# Fitting a minibinder to a DUF86 domain-containing protein

Let's begin with an arginine. It sits on a helix of our target, a DUF86 domain-containing protein from Parabacteroides, and offers a partner both a charged tip and a long hydrocarbon stem. Facing it is a helical minibinder of 77 residues. Every structure and binding effect we discuss comes from computation, and none has been measured.

Here is the target: MEYLLNQEILQILHRVQSTIETVLRRNKPIFSVNDYLLSESGMEKLDAACMLIQTIGENLKSIDNKTHGTLFSKYPQIPWRNIFRMRDYISHHYDGVDAEIVFDVIKDKLPPLLVTVSQIIKEIE

And here is the starting binder: MSEAALARYEKAGDRVLAELRRLVAEAGSPDDMFSLFLDALFELDRVVKDREIAKRYARLLYDTEKREVAEFERRQQ

Co-folded model of the target and the binder:
């Protein structure tokens, strides 16, 4: 039971790690919210980033549920509550505000999250 | 939509904005300020159903959080 749970958690963590890396790589050329808003290509990047960020939050919430909060509580440097709530906030259709939130998440929240996710993988593999 | 209904939505938006301003002034970290901003967006979506009024208040909420984060970071320097 616990071995199988740990393997399931590792698989989800690796998927999260890969997804974060994909978002960071694809959005590296984005230097301002206008880079999202002023072209069709930018808006496509924004839409894709929104979907991937929601997936990241959902997968991490699933791990927290499966571990009853005991895994992520060991890593208080990440504001996990905010991470889990990302799906609730990105699809409000507030236009430019949604782009600002996504930009902030990619620039400020995802890099330290990637570091911590990678640390967790090393510690439980 | 009636003028009275729009006025009620603007009053609701004003309440959400005032509450965020009050709470972020006492917040202990940028992560707490971001969490309070997200709470305010959720409440805004619940109480303001006019799309254009909601967009206006969402901008005001975002600007409020950003201003407070910037002020907090300036104090840390």
């Amino acid at each position: 039971m616990e071995y199988l749970l740990n393997q399931e958690i590792l698989q989800i963590l690796h998927r999260v790690q890969s997804t974060i890396e994909t978002v960071l790589r694809r959005n590296k050329p984005i230097f301002s919210v206008n880079d999202y808003l002023l072209s069709e290509s930018g808006m496509e990047k924004l839409d894709a980033a929104c979907m991937l960020i929601q997936t990241i939050g959902e997968n991490l919430k699933s791990i927290d549920n499966k571990t009853h909060g005991t895994l992520f509580s060991k890593y208080p440097q990440i504001p996990w509550r905010n991470i889990f709530r990302m799906r609730d906030y990105i699809s409000h259709h507030y236009d430019g505000v949604d782009a600002e939130i996504v930009f902030d998440v990619i620039k400020d929240k995802l890099p330290p999250l990637l570091v911590t996710v990678s640390q967790i993988i090393k510690e439980i593999e | 939509m009636s003028e009275a209904a729009l006025a009620r939505y603007e009053k609701a938006g004003d309440r959400v904005l005032a509450e965020l301003r009050r709470l972020v002034a006492e917040a202990g970290s940028p992560d707490d300020m971001f969490s309070l901003f997200l709470d305010a967006l959720f409440e805004l979506d619940r109480v303001v159903k006019d799309r254009e009024i909601a967009k206006r208040y969402a901008r005001l909420l975002y600007d409020t959080e950003k201003r407070e984060v910037a002020e907090f970071e300036r104090r840390q320097q």

Our arginine is the target's Arg85, which forms a salt bridge with Asp39 on binder helix 2. That helix also lies against target Asn82, Tyr89 and Ile101, while helix 3 faces the target's acidic Asp95, Glu100 and Asp104. Each variant is built on the best design so far and compared with it.

## F34Y

We start with F34Y, which is predicted to be neutral. On helix 2, binder Phe34 rests against target Asn82 and Lys109, and tyrosine keeps the same partners. The added hydroxyl seems to contribute little, so we keep the starting design.

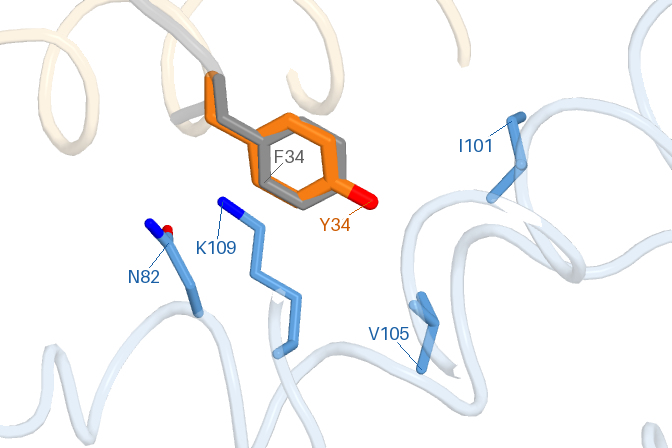
F34Y, with the old side chain in gray, the new one in orange, and target Asn82, Ile101, Val105 and Lys109 in blue. These views use one predicted model apiece and draw its polar contacts as dashes; the text counts only contacts that most of the models share.

## R51P

On helix 3, R51P leaves predicted binding about the same. Binder Arg51 donates a hydrogen bond to the backbone of target His92, whereas proline finds no lasting partner. Elsewhere, binder Asp39 gains a hydrogen bond to target Tyr89, which may offset the loss. We keep arginine.

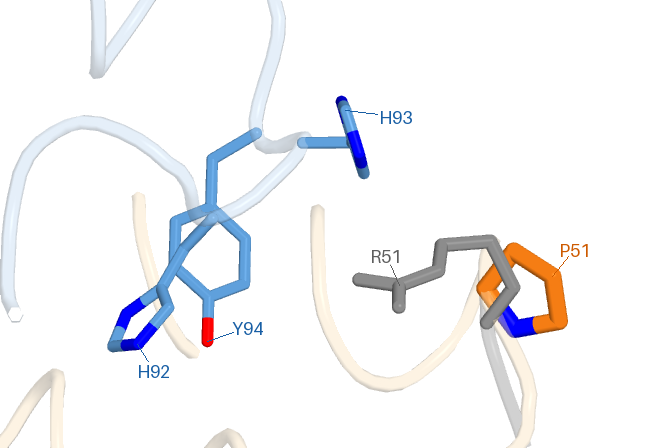
R51P beside target His92, His93 and Tyr94.

## D63R

The charge reversal D63R is computed to be favorable. Binder Asp63, on helix 3, has no consistent contact with the target, but arginine forms a salt bridge with target Glu100. A positive side chain plausibly suits this acidic patch.

The binder also shifts. Its Ser35 trades a hydrogen bond with target Asn82 for one with Arg85, and its Leu38 gains contact with target Arg85 and Met86. Binder Asp31 loses its salt bridge to target Lys109, and binder Asp45 leaves target His92. The benefit may therefore involve more than the new charge pair. We carry D63R forward.

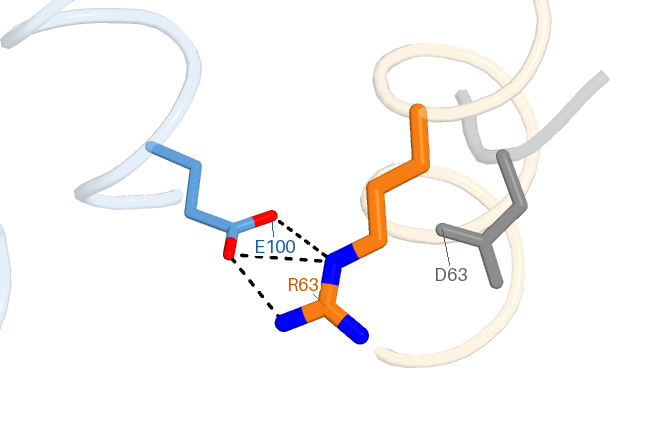
D63R with target Glu100.

## R51F and Y62F

With R51F and Y62F together, the variant is predicted to bind far worse. Beforehand, binder Arg51 pairs with target Asp95, and binder Tyr62, also on helix 3, lies against target Glu100, Ile101 and Asp104. Afterward, the binder cannot be placed reliably. We have removed a charge and a hydroxyl at once, so we cannot blame either alone. Both replacements are dropped.

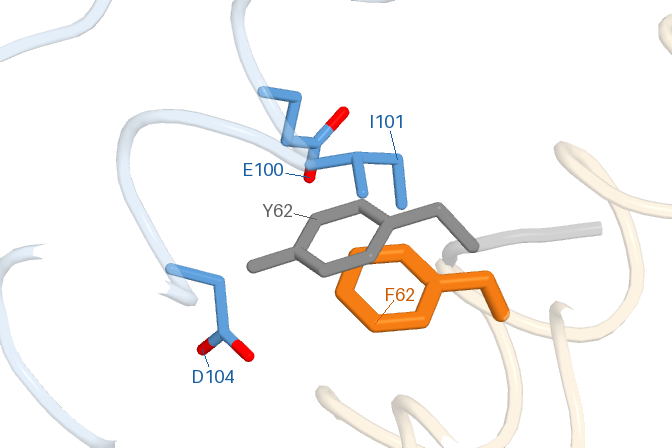
Y62F with target Glu100, Ile101 and Asp104.

## F42H

Back on helix 2, F42H is predicted to be strongly deleterious. Binder Phe42 lies across target Arg85, Asp88 and Tyr89, while histidine only grazes Tyr89. The binder moves, and its Leu38, Asp45 and Arg59 lose interactions with target Met86, His93 and Asp98, respectively. A smaller, more polar ring probably covers this surface poorly. Phenylalanine stays.

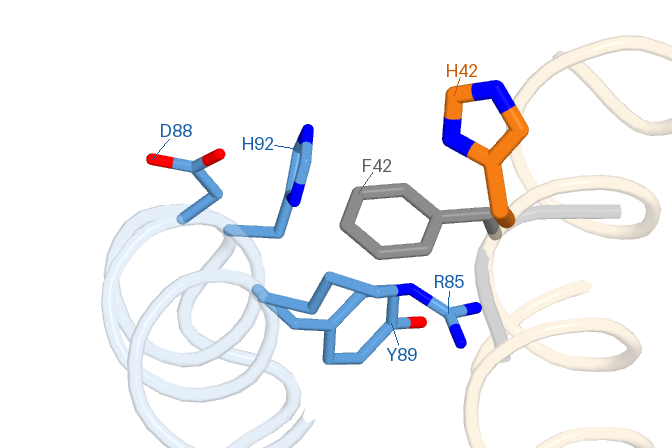
F42H among target Arg85, Asp88, Tyr89 and His92.

## F42N

At the same position, F42N is computed to be unfavorable. Of the phenyl ring's partners, asparagine keeps only a faint contact with target Arg85, and binder Phe37 separates from target Ile101. The short, neutral amide apparently offers little in exchange for the lost packing, and we set it aside.

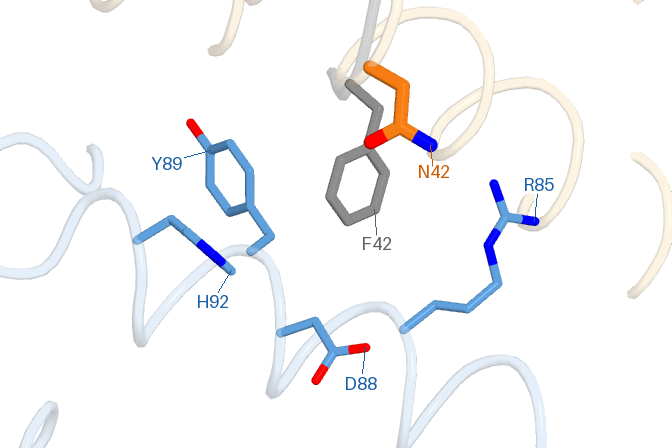
F42N near target Arg85, Asp88, Tyr89 and His92.

## F34W and K55R

Now take F34W with K55R: this variant is predicted to bind far better. Binder Trp34 keeps phenylalanine's contacts with target Asn82 and Lys109, and its larger ring system also reaches the nonpolar Pro79, Ile83 and Met86.

On helix 3, binder Lys55 only brushes the target loop holding Asp95, Gly96 and Asp98. Arginine settles against Gly96 and hydrogen bonds to its backbone. Elsewhere, binder Arg59 gains packing against target Asp98, while binder Lys66 comes near target Lys109, a possible repulsion.

Both the added nonpolar contact and the backbone bond could help, but we cannot divide the credit. The pair becomes part of the best design so far.

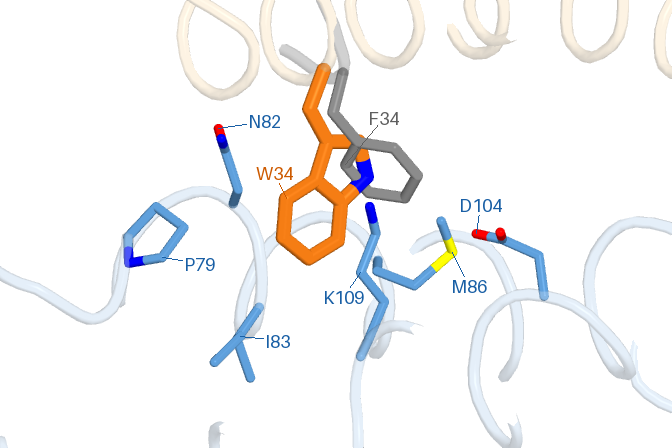
F34W with target Pro79, Asn82, Ile83, Met86, Asp104 and Lys109.

## F42D

The replacement F42D is predicted to be deleterious. Aspartate exchanges the ring's packing against target Arg85, Asp88 and Tyr89 for a salt bridge to Arg85, and the backbone of binder Leu38 gains a hydrogen bond to that arginine. However, binder Phe37 loses target Ile101, and binder Arg51 loses its bridge to target Asp95. Perhaps such a short acid pairs with Arg85 only at a cost to the fit elsewhere. We keep Phe42.

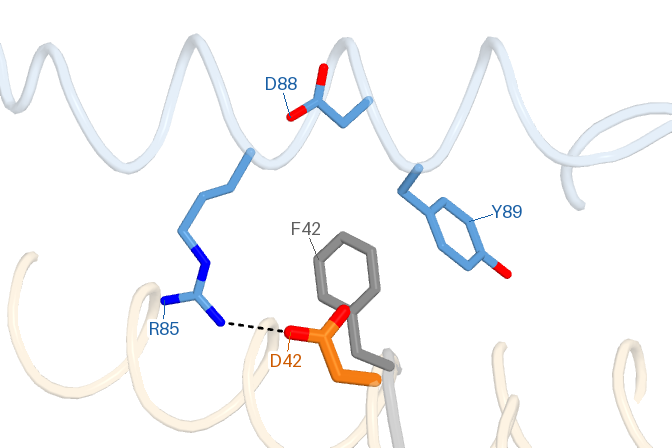
F42D beside target Arg85, Asp88 and Tyr89.

## R51P on the updated binder

In this newer setting, R51P is computed to make little difference. Binder Arg51 now has a salt bridge with target Asp95, which proline gives up without forming a steady contact of its own. That bridge appears dispensable, but the best design so far is unchanged.

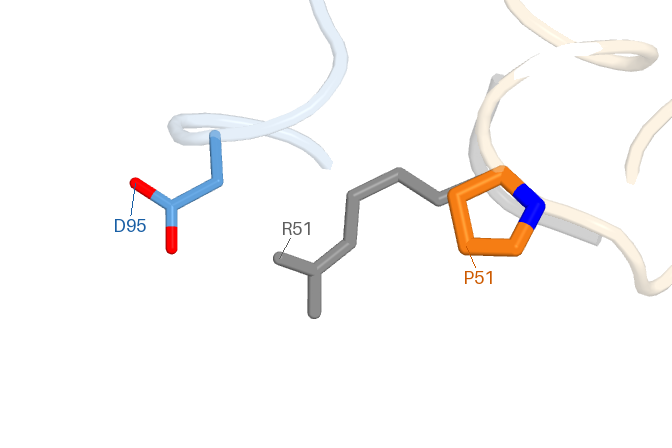
R51P with target Asp95.

## F42E

What about F42E? It is predicted to be neutral. Like aspartate, glutamate swaps the ring's packing for a salt bridge with target Arg85, but here the other contacts survive. Its extra methylene may let it reach the charge without disturbing its neighbors. With no net gain, Phe42 remains in the binder.

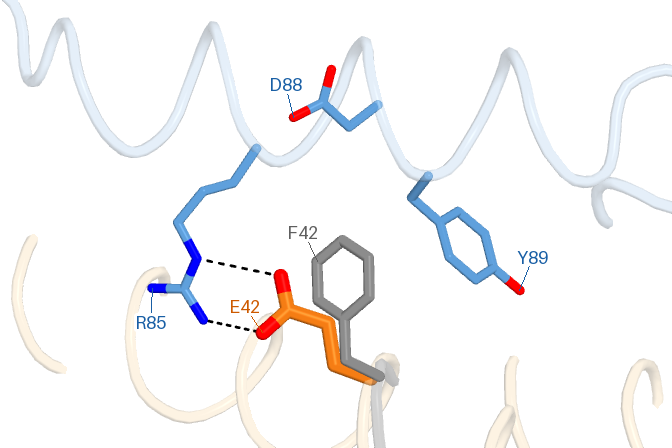
F42E near target Arg85, Asp88 and Tyr89.

## L38T

One turn away on helix 2, L38T is computed to be highly unfavorable. Binder Leu38 nestles among target Asn82, Arg85 and Met86, and with threonine no dependable binding arrangement emerges. We can only infer that a shorter, polar side chain, less suited to a helix, fails to fill that space. Leucine stays.

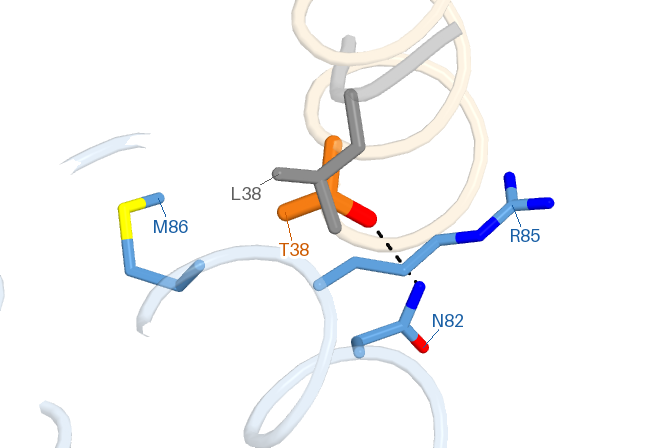
L38T with target Asn82, Arg85 and Met86.

## E52A

With E52A, predicted binding is essentially unchanged. Neither glutamate nor alanine at this helix 3 position holds a contact with the target. Binder Arg59 loses its packing against target Asp98, apparently at little cost. We do not adopt the replacement.

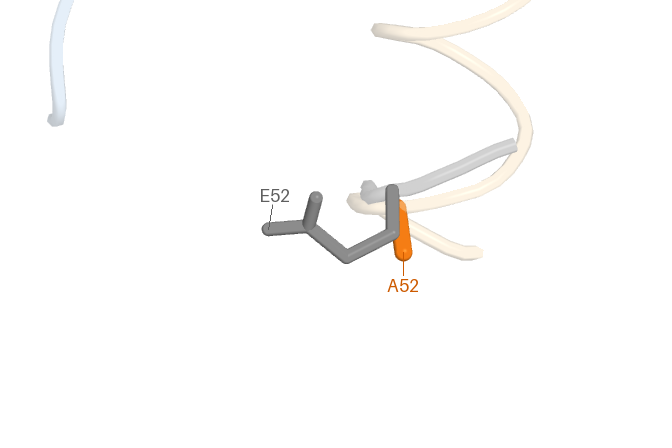
E52A, with no target residue close enough to draw.

## L38A and R51M

Combining L38A with R51M gives a variant predicted to bind much worse. Alanine trims the side chain that meets target Asn82, Arg85 and Met86, and methionine removes the charge that pairs with target Asp95. The resulting complex is too uncertain to interpret. The earlier single replacements make binder position 38 the likelier cause, though this pair cannot establish that. Neither is kept.

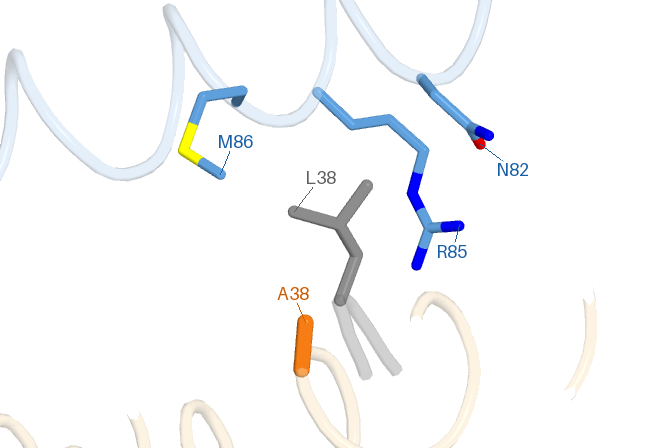
L38A, with the variant laid onto the earlier design's pose, beside target Asn82, Arg85 and Met86.

## L41F

Next comes L41F, predicted to be severely deleterious. Binder Leu41, on helix 2, leans on target Tyr89, while the phenylalanine variant has no trustworthy placement. The rigid ring may be too bulky here, although we have no new contacts to confirm it. We retain leucine.

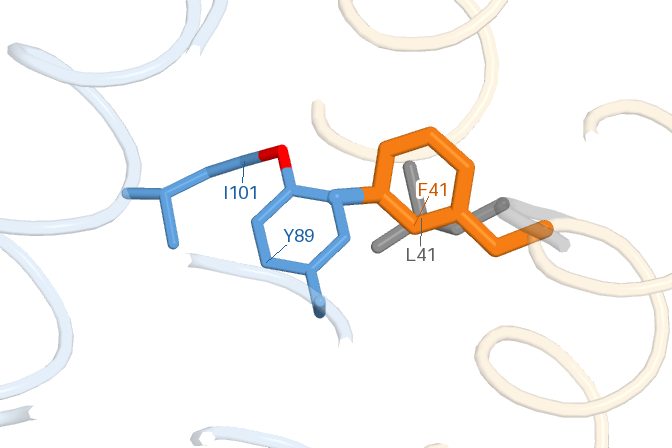
L41F near target Tyr89 and Ile101.

## Y62H

On helix 3, Y62H is predicted to be beneficial. At this stage binder Tyr62 rests against target Glu100, Ile101 and Asp104 and hydrogen bonds to Asp104. Histidine keeps those neighbors without the hydrogen bond, so the contacts do not explain the gain. A smaller polar ring might sit more comfortably between the acids. We carry Y62H forward.

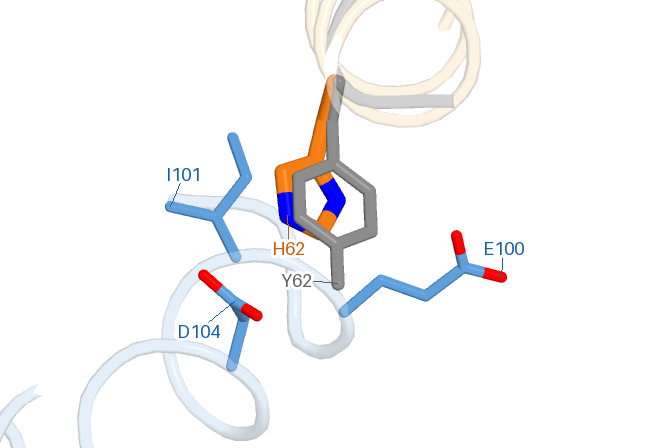
Y62H among target Glu100, Ile101 and Asp104.

## L41E

The replacement L41E is computed to be strongly unfavorable. Glutamate still touches target Tyr89, as leucine does. But binder Phe37 loses target Ile101, binder Arg55 loses its bond to the target's Gly96 backbone, and binder Arg59 no longer lies against target Glu100. New contacts from binder His62 to target Asp104 and binder Arg63 to target Glu100 do not appear to compensate. Together with L41F, this suggests that the position needs both moderate size and nonpolar character. Leucine stays.

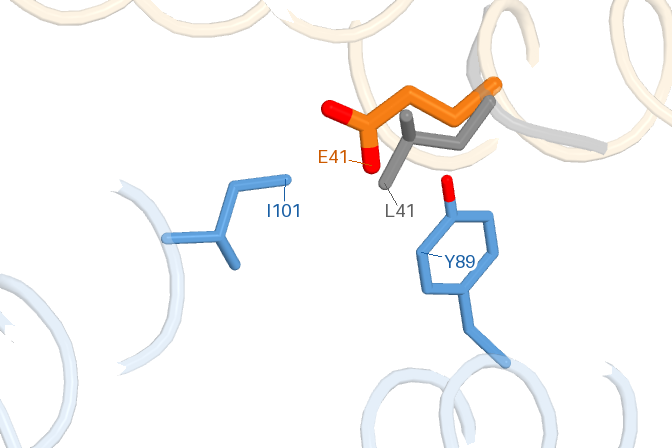
L41E beside target Tyr89 and Ile101.

## What this target wants from a binder

The best design overall carries F34W, K55R, Y62H and D63R. It is predicted to bind far better than the start, with a confidently modelled interface.

Here is its sequence: MSEAALARYEKAGDRVLAELRRLVAEAGSPDDMWSLFLDALFELDRVVKDREIARRYARLLHRTEKREVAEFERRQQ

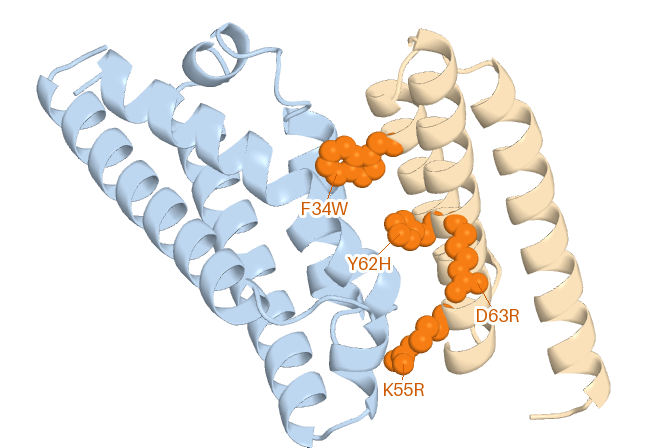
The final complex, with the target in pale blue, the binder in pale orange, and side chains that differ from the start as orange spheres.

So what do we take away? On binder helix 2, the predictions favor closely fitted nonpolar side chains: Leu38 against target Asn82, Arg85 and Met86, and Leu41 against target Tyr89. Binder Phe37 may matter too, since several variants predicted to bind worse lose its contact with target Ile101. Binder position 42 accepts either a phenyl ring against target Arg85 or a glutamate that pairs with its charge. The broad ring of binder Trp34 is favored in combination with Arg55, which bonds to the target's loop backbone.

On helix 3, the predictions favor positive charge facing the target's acids. Binder Arg59, Arg63 and Lys66 engage target Asp98, Glu100, Asp104 and Asp108, with the binder's compact His62 alongside. Binder positions 51 and 52 tolerate the single replacements tried.

The predictions argue against shrinking binder Leu38, putting a ring or an acid at position 41, or placing histidine, asparagine or aspartate at position 42. They favor a new salt bridge when it adds to the interface, and offer no gain here when it replaces good packing.